# Changing a minibinder against a flavodoxin-like protein

The target is Flavodoxin-like domain-containing protein.

Target sequence: MKALVAYFSASGSTGRVARTIAEVTGGELFEIKPETEYKPADLNWNDPKSRSSVEMNDEKSRPAIAGKVEDMARYDTVFVGFPIWWYQAPRIIETFLESYDFAGKTVVPFATSGGSPLGKTESILKKLCPPETKWLPGKRLSSRESAASVHKWIASLGL

Starting binder sequence: DVDALTEEEMKRRMRKHFTKREKEHFEDQTEIFLEAGGYSEKEKRRLKKIQFLEFLEKVKKAHQ

A model of the two together, with the target as the first chain:
């Protein structure tokens, strides 16, 4: 398995979990950074005019990503990590999935939340990739998920 | 009133008025907002109560 661990992190929790996954898998990290960083006011979910609220209310929103995976072709497995925003992945994850050809690759989503499950997130994200993409069951993880727990989860995927 | 709201009273109102999904949404989105902003722990506690009261009004309206 040659794994990429791609993740978006607004508060740091997803990044911590992503680093644990990279350690367990020997995978390489890629932080999905927005070209324009989210400022604190942009993350005020109660404000309908905040950037995150506007983006999540627009299914076609595709925030731009700073940087690029240099050689996506070398990875056979891609972990895609994010915090749960509005019961879904942040729109920048949709930008990421639309930016590369995932056909023939295994994609494994993971989300950080206080308790919200992945829900319909997986079905939404699957539609953005070619049908030849191999989606494995994603998992909701705690920001404090242990390496042992991550190892057990990844083993359960048959990777 | 933000200043009068205790943590215990906030939890009681969440049990009374929030569905499981609404509680999860509040906790998830509020954590992201508070942790991203560089606030002191005292500021986070106050801002959480503000976020709670604003969301509670939305929840009550939605249940009408």
């Amino acid at each position: 398995m040659k794994a990429l661990v791609a993740y978006f992190s607004a508060s740091g929790s997803t990044g911590r979990v992503a680093r644990t996954i990279a350690e367990v898998t020997g995978g390489e990290l890629f932080e999905i950074k927005p070209e324009t960083e989210y400022k604190p006011a942009d993350l005020n979910w109660n404000d309908p005019k905040s950037r995150s609220s506007v983006e999540m209310n627009d299914e076609k929103s595709r925030p731009a990503i700073a940087g690029k995976v240099e050689d996506m072709a070398r990875y056979d497995t891609v972990f895609v990590g994010f915090p749960i925003w509005w019961y879904q992945a942040p729109r920048i994850i949709e930008t990421f999935l639309e930016s590369y050809d995932f056909a023939g690759k295994t994609v494994v989503p993971f989300a950080t939340s206080g308790g919200s499950p992945l829900g319909k997130t997986e079905s939404i994200l699957k539609k953005l990739c070619p049908p030849e993409t191999k989606w494995l069951p994603g998992k909701r993880l705690s920001s404090r998920e242990s390496a042992a727990s991550v190892h057990k989860w990844i083993a359960s995927l048959g990777l | 009133d933000v200043d009068a709201l205790t943590e215990e009273e906030m939890k009681r109102r969440m049990r009374k008025h929030f569905t499981k999904r609404e509680k999860e949404h509040f906790e998830d989105q509020t954590e992201i907002f508070l942790e991203a902003g560089g606030y002191s722990e005292k500021e986070k506690r106050r801002l959480k109560k503000i976020q709670f009261l604003e969301f509670l009004e939305k929840v009550k309206k939605a249940h009408q």

All structures and binding outcomes here are a model's predictions, presumably reasonable but never measured.

## Trial 1

Q: Binder residue E22, in helix 2, only grazes target Y87. What does E22T do?

A: Computed binding is essentially unchanged, and the starting design remains the current lead. T22 has no steady target contact, which suggests a peripheral position.

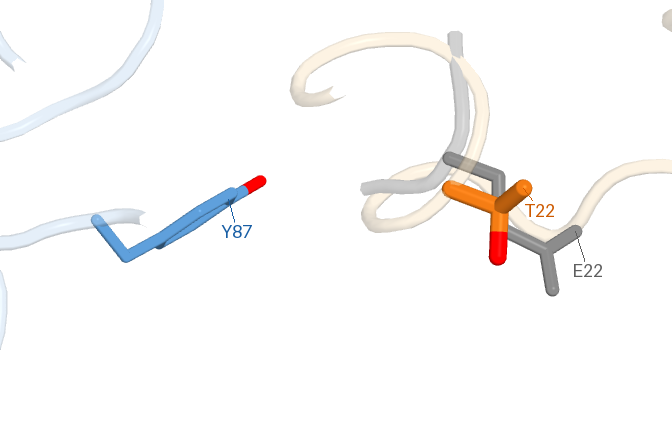
E22T near target Y87, with the old side chain gray, the new one orange and target residues blue. In every panel, a dashed line is a polar contact in that particular model; the text goes by what most predictions agree on, which may be fewer bonds.

## Trial 2

Q: Binder A36, in helix 2, brushes target A10, S11, P40 and L43, while binder E54, in helix 3, brushes target N46. How does A36R/E54R fare?

A: The calculation disfavors it. R36 forms a salt bridge with target E37, hydrogen-bonds to the Y38 backbone and rests against L43, while binder R54 stays marginal. These added contacts do not explain the decline.

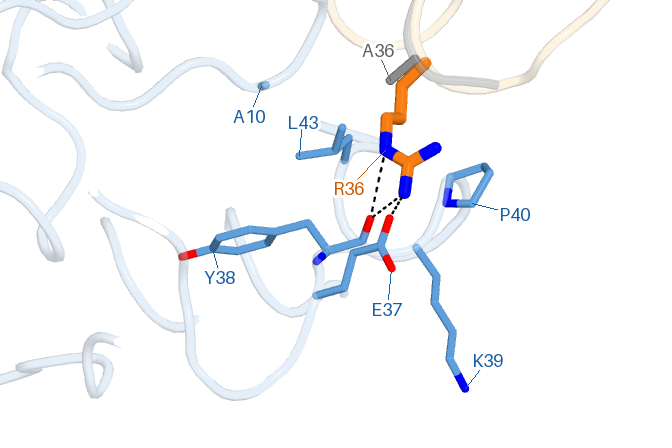
A36R with target A10, E37, Y38, P40 and L43.

## Trial 3

Q: In helix 2, E24 lies against target G115, and Q29 touches target W45 and W85 and hydrogen-bonds to the I84 backbone. What follows from E24D/Q29K?

A: Computed binding goes down. D24 hydrogen-bonds to target Y87 and touches S116, while K29 sits among target W45, W85 and W86 without the backbone bond. Burying lysine's charge may be costly, though neither change is isolated.

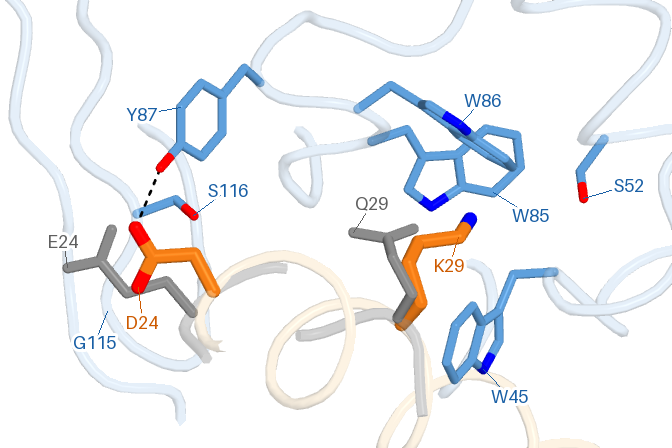
E24D/Q29K with target W45, W85, W86, Y87, G115 and S116.

## Trial 4

Q: F33, in helix 2, covers target L43 and N44, and binder A36 makes only glancing contacts nearby. What about F33D/A36R?

A: The pair is predicted to be damaging. The binder shifts, and D33 has no steady contact, although R36 bonds to the target's A10 backbone and meets S11, P40 and L43. Losing the phenyl ring beside a leucine is a plausible cost, but A36R may share the blame.

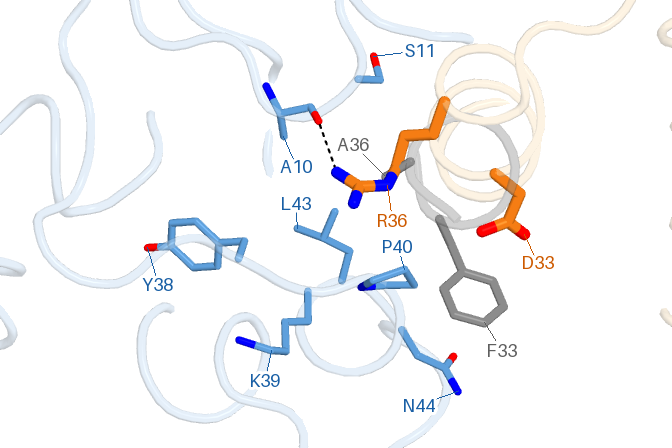
F33D/A36R with target A10, S11, P40, L43 and N44.

## Trial 5

Q: F55, in helix 3, leans on target W45. How does the model respond to F55L?

A: It finds this variant less likely to bind. L55 still touches W45, but binder T30 loses its hydrogen bond to that residue. A smaller, branched side chain probably matches the flat indole less well than a ring does.

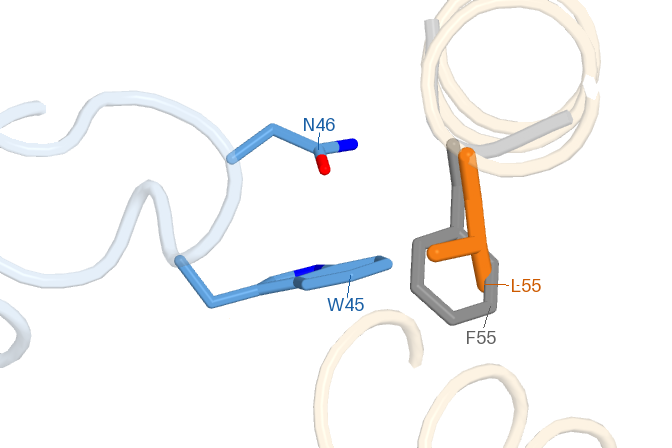
F55L beside target W45 and N46.

## Trial 6

Q: With F55 still against target W45, what does F55Y do?

A: This change is favored by the calculation and enters the current lead. Y55 keeps the W45 contact. Tyrosine retains the ring, and its hydroxyl may suit the polar surroundings, although no new hydrogen bond to the target accounts for the gain.

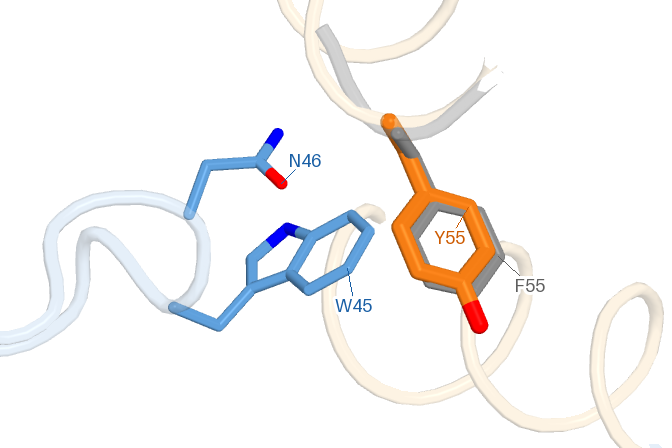
F55Y beside target W45 and N46.

## Trial 7

Q: In the current lead, Q29 touches target W45 and W86 and bonds to the I84 backbone. What happens with Q29M?

A: Computed binding goes up, and Q29M is carried forward. M29 nestles among target W45, W85 and W86, and binder I32 also reaches W85. A flexible, nonpolar chain seems to suit this aromatic cluster better than glutamine or lysine, even without the backbone bond.

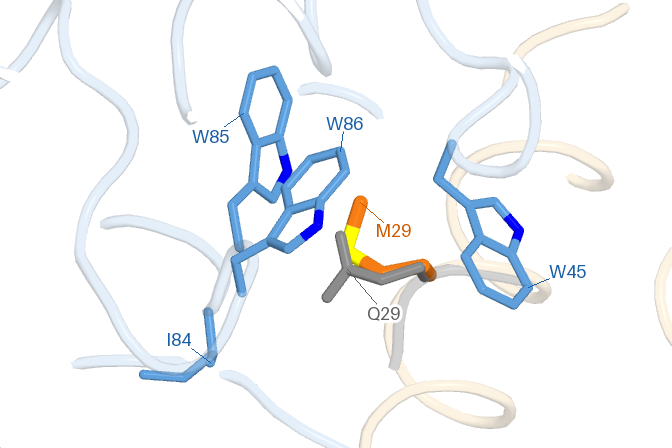
Q29M with target W45, I84, W85 and W86.

## Trial 8

Q: H25, in helix 2, rests against target W45 and W86. How does H25Y compare?

A: It is disfavored by the calculation. Y25 keeps those contacts and adds target Y87, but binder E24 loses its hydrogen bond to Y87, and binder I32 leaves target L43 and W85. The larger ring may disturb how the helix sits.

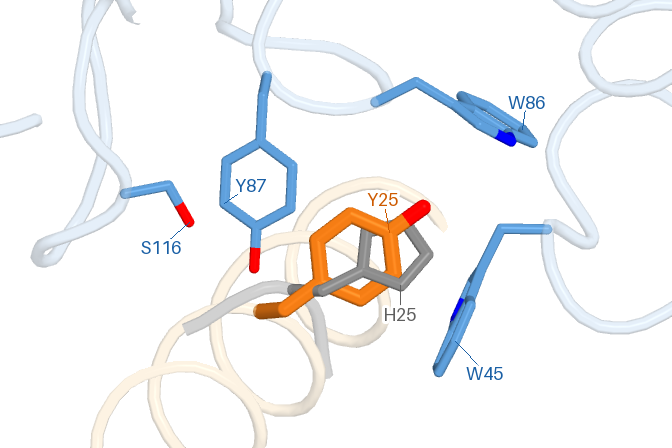
H25Y with target W45, W86 and Y87.

## Trial 9

Q: E24 now hydrogen-bonds to target Y87, and E35, further along helix 2, skims target S11. What comes of E24D/E35N?

A: The pair is predicted to be advantageous and joins the current lead. D24 lies against target G115 and S116, N35 still skims S11, and binder E31 gains hydrogen bonds to target S11 and S13. The shorter acid may fit the loop better, but either change could be responsible.

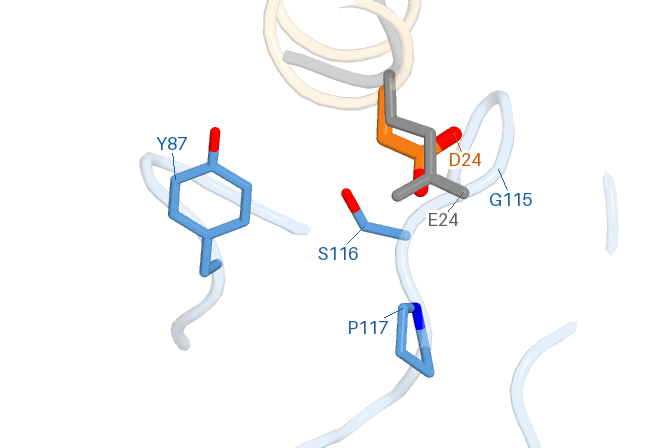
E24D with target Y87, G115, S116 and P117.

## Trial 10

Q: D28, in helix 2, hydrogen-bonds to target S116 and the G114 backbone. Q51, in helix 3, bonds to target N44, W45 and N46. What does D28T/Q51M do?

A: Computed binding falls sharply. The model cannot place the binder reliably, so new contacts cannot be read. Disrupted hydrogen bonding to one or both target loops is a likely cause.

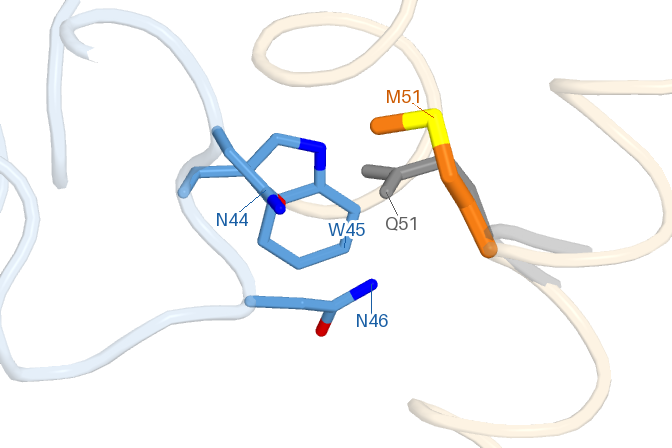
Q51M laid onto the earlier design's pose, with target N44, W45 and N46.

## Trial 11

Q: K20, in helix 2, scarcely reaches target G115, while H25 touches target W45, W86 and Y87. How does K20E/H25Y fare?

A: By the model, it is far less likely to bind. E20 has no lasting contact, and although Y25 hydrogen-bonds to target W86, binder E31 loses its serine bonds. Tyrosine probably contributes, given trial 8, but the charge reversal's share is unknown.

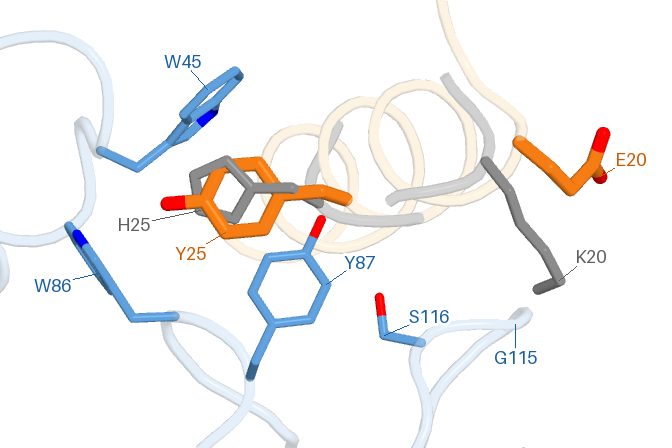
K20E/H25Y with target W45, W86, Y87 and G115.

## Trial 12

Q: E31, in helix 2, hydrogen-bonds to target S11 and S13. What is the effect of E31K?

A: The change is predicted to be damaging. K31 finds no steady partner. A carboxylate can accept hydrogen bonds from serines, whereas lysine's ammonium group cannot, which likely explains the loss.

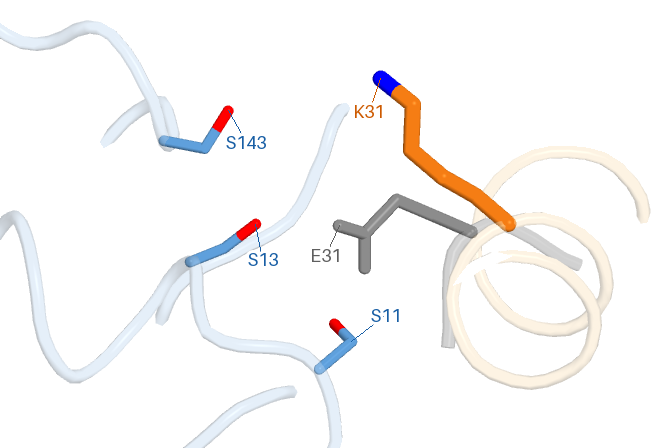
E31K with target S11, S13 and S143.

## Trial 13

Q: H25 contacts target W45, W86 and Y87, and K58, in helix 3, bonds to the target's N46 backbone. What about H25I/K58G?

A: Computed binding drops. I25 keeps the same aromatic neighbors, while G58 loses steady contact. The missing bond, glycine's tendency to loosen helices and the loss of histidine's ring could each contribute.

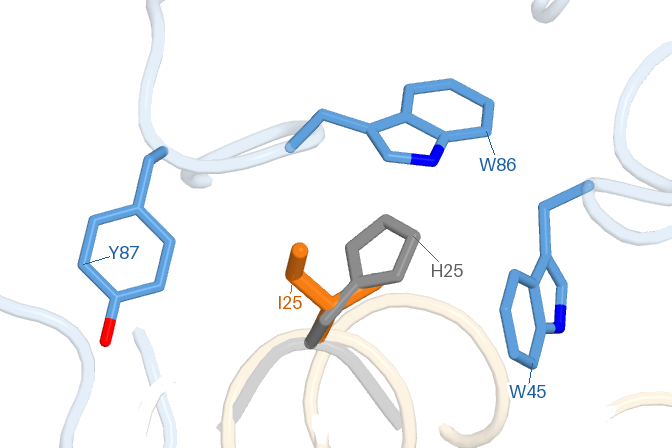
H25I with target W45, W86 and Y87.

## Trial 14

Q: M29 sits among target W45, W85 and W86, and N35 grazes target S11. What if M29Q/N35E restores their starting residues?

A: The calculation disfavors the reversal. Q29 meets the same tryptophans and E35 stays marginal, but binder E31 loses its serine bonds. This fits the nonpolar preference inferred in trial 7, though E35 might also repel nearby E31.

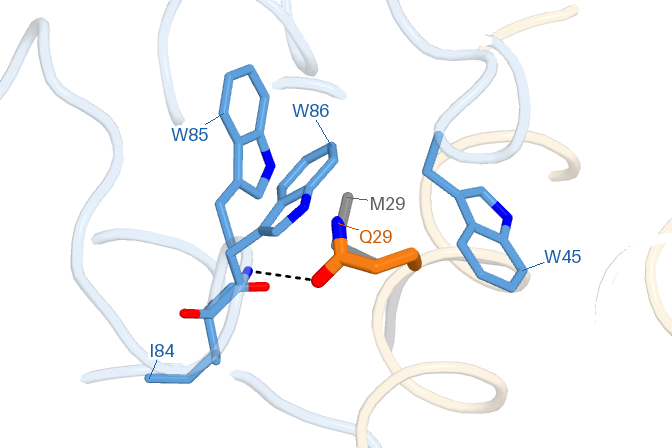
M29Q with target W45, I84, W85 and W86.

## Trial 15

Q: E22 still only brushes target Y87. What does E22I do?

A: The model finds binding less likely. I22 also just brushes Y87, while binder D24 loses target S116 and binder E31 loses its serine bonds. Since threonine is tolerated in the starting design, the effect may be indirect; the local contacts do not explain it.

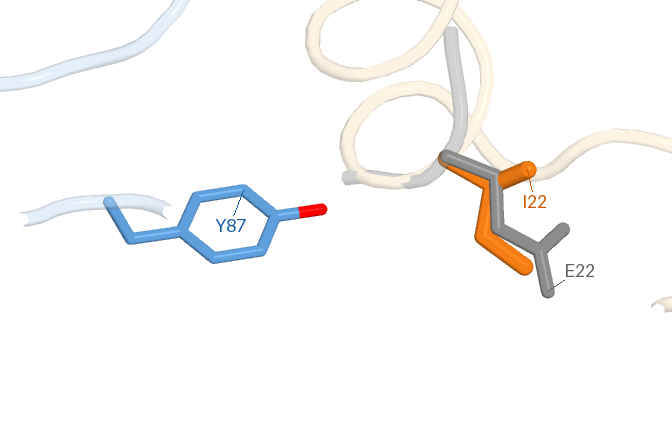
E22I near target Y87.

## Trial 16

Q: D24 lies against target G115 and S116. How does D24K compare?

A: It is strongly disfavored by the calculation. K24 keeps only G115, and binder E31 again loses its serine bonds. A long, positive side chain appears to suit this spot less well than either acid.

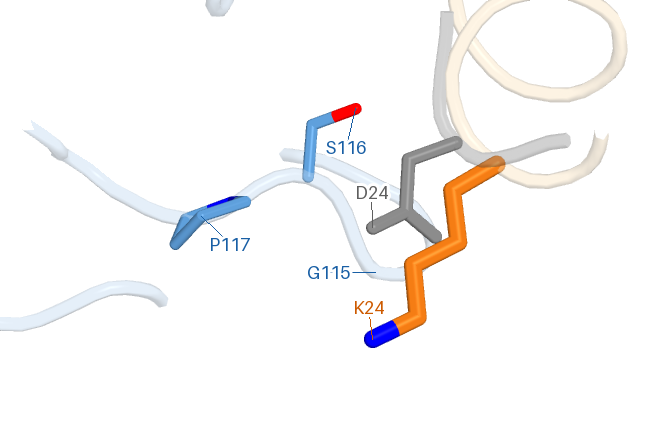
D24K with target G115, S116 and P117.

## Trial 17

Q: Q51 hydrogen-bonds to target N44, W45 and N46 and leans on W45. What happens with Q51A?

A: It is predicted to be tolerated, with no clear gain, so the current lead keeps Q51. A51 retains only the bond from its own backbone to target N46. The glutamine's bonds may barely repay the cost of shedding water. This casts suspicion on D28T in trial 10, although methionine at 51 could carry its own penalty.

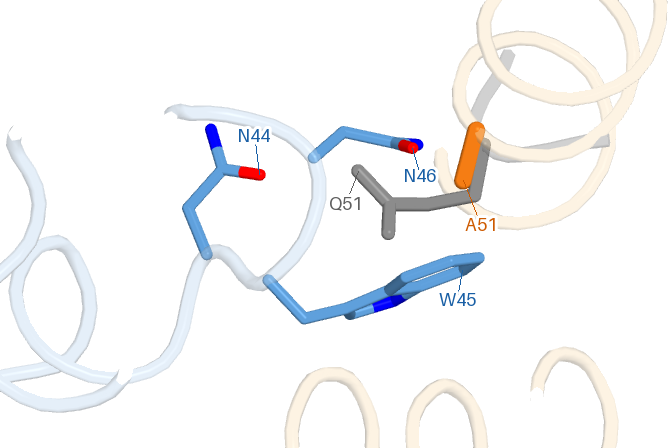
Q51A with target N44, W45 and N46.

## The final design and what the target wants

The best design carries E24D/Q29M/E35N/F55Y. The calculation favors it strongly over the start and is confident in its interface.

Final sequence: DVDALTEEEMKRRMRKHFTKREKDHFEDMTEIFLNAGGYSEKEKRRLKKIQFLEYLEKVKKAHQ

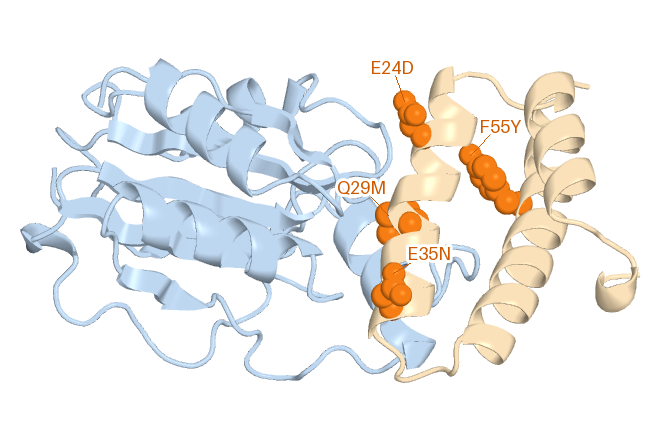
The final complex, with the target pale blue, the binder pale orange and the side chains of E24D/Q29M/E35N/F55Y as orange spheres.

The predictions favor a binder that covers the target's aromatic W45, W85, W86 and Y87. Single changes support nonpolar methionine at binder position 29, histidine over tyrosine at 25, and an aromatic ring at 55, preferably tyrosine. Binder R21 and F26 also meet this cluster, while I32 and F33 cover target L43, though none is tested alone.

Around that core, the predictions favor acids at binder position 24, beside target G115 and S116, and at 31, facing target S11 and S13. The hydrogen bonds of binder D28 and K58 look worth keeping, on the weaker evidence of paired changes, whereas position 51 accepts alanine.

The model argues against lysine at 24 or 31, and probably at 29, as well as leucine at 55 and isoleucine at 22. Both pairs containing arginine at 36 are disfavored despite its added contacts, so extra bonds alone are a poor guide to predicted binding.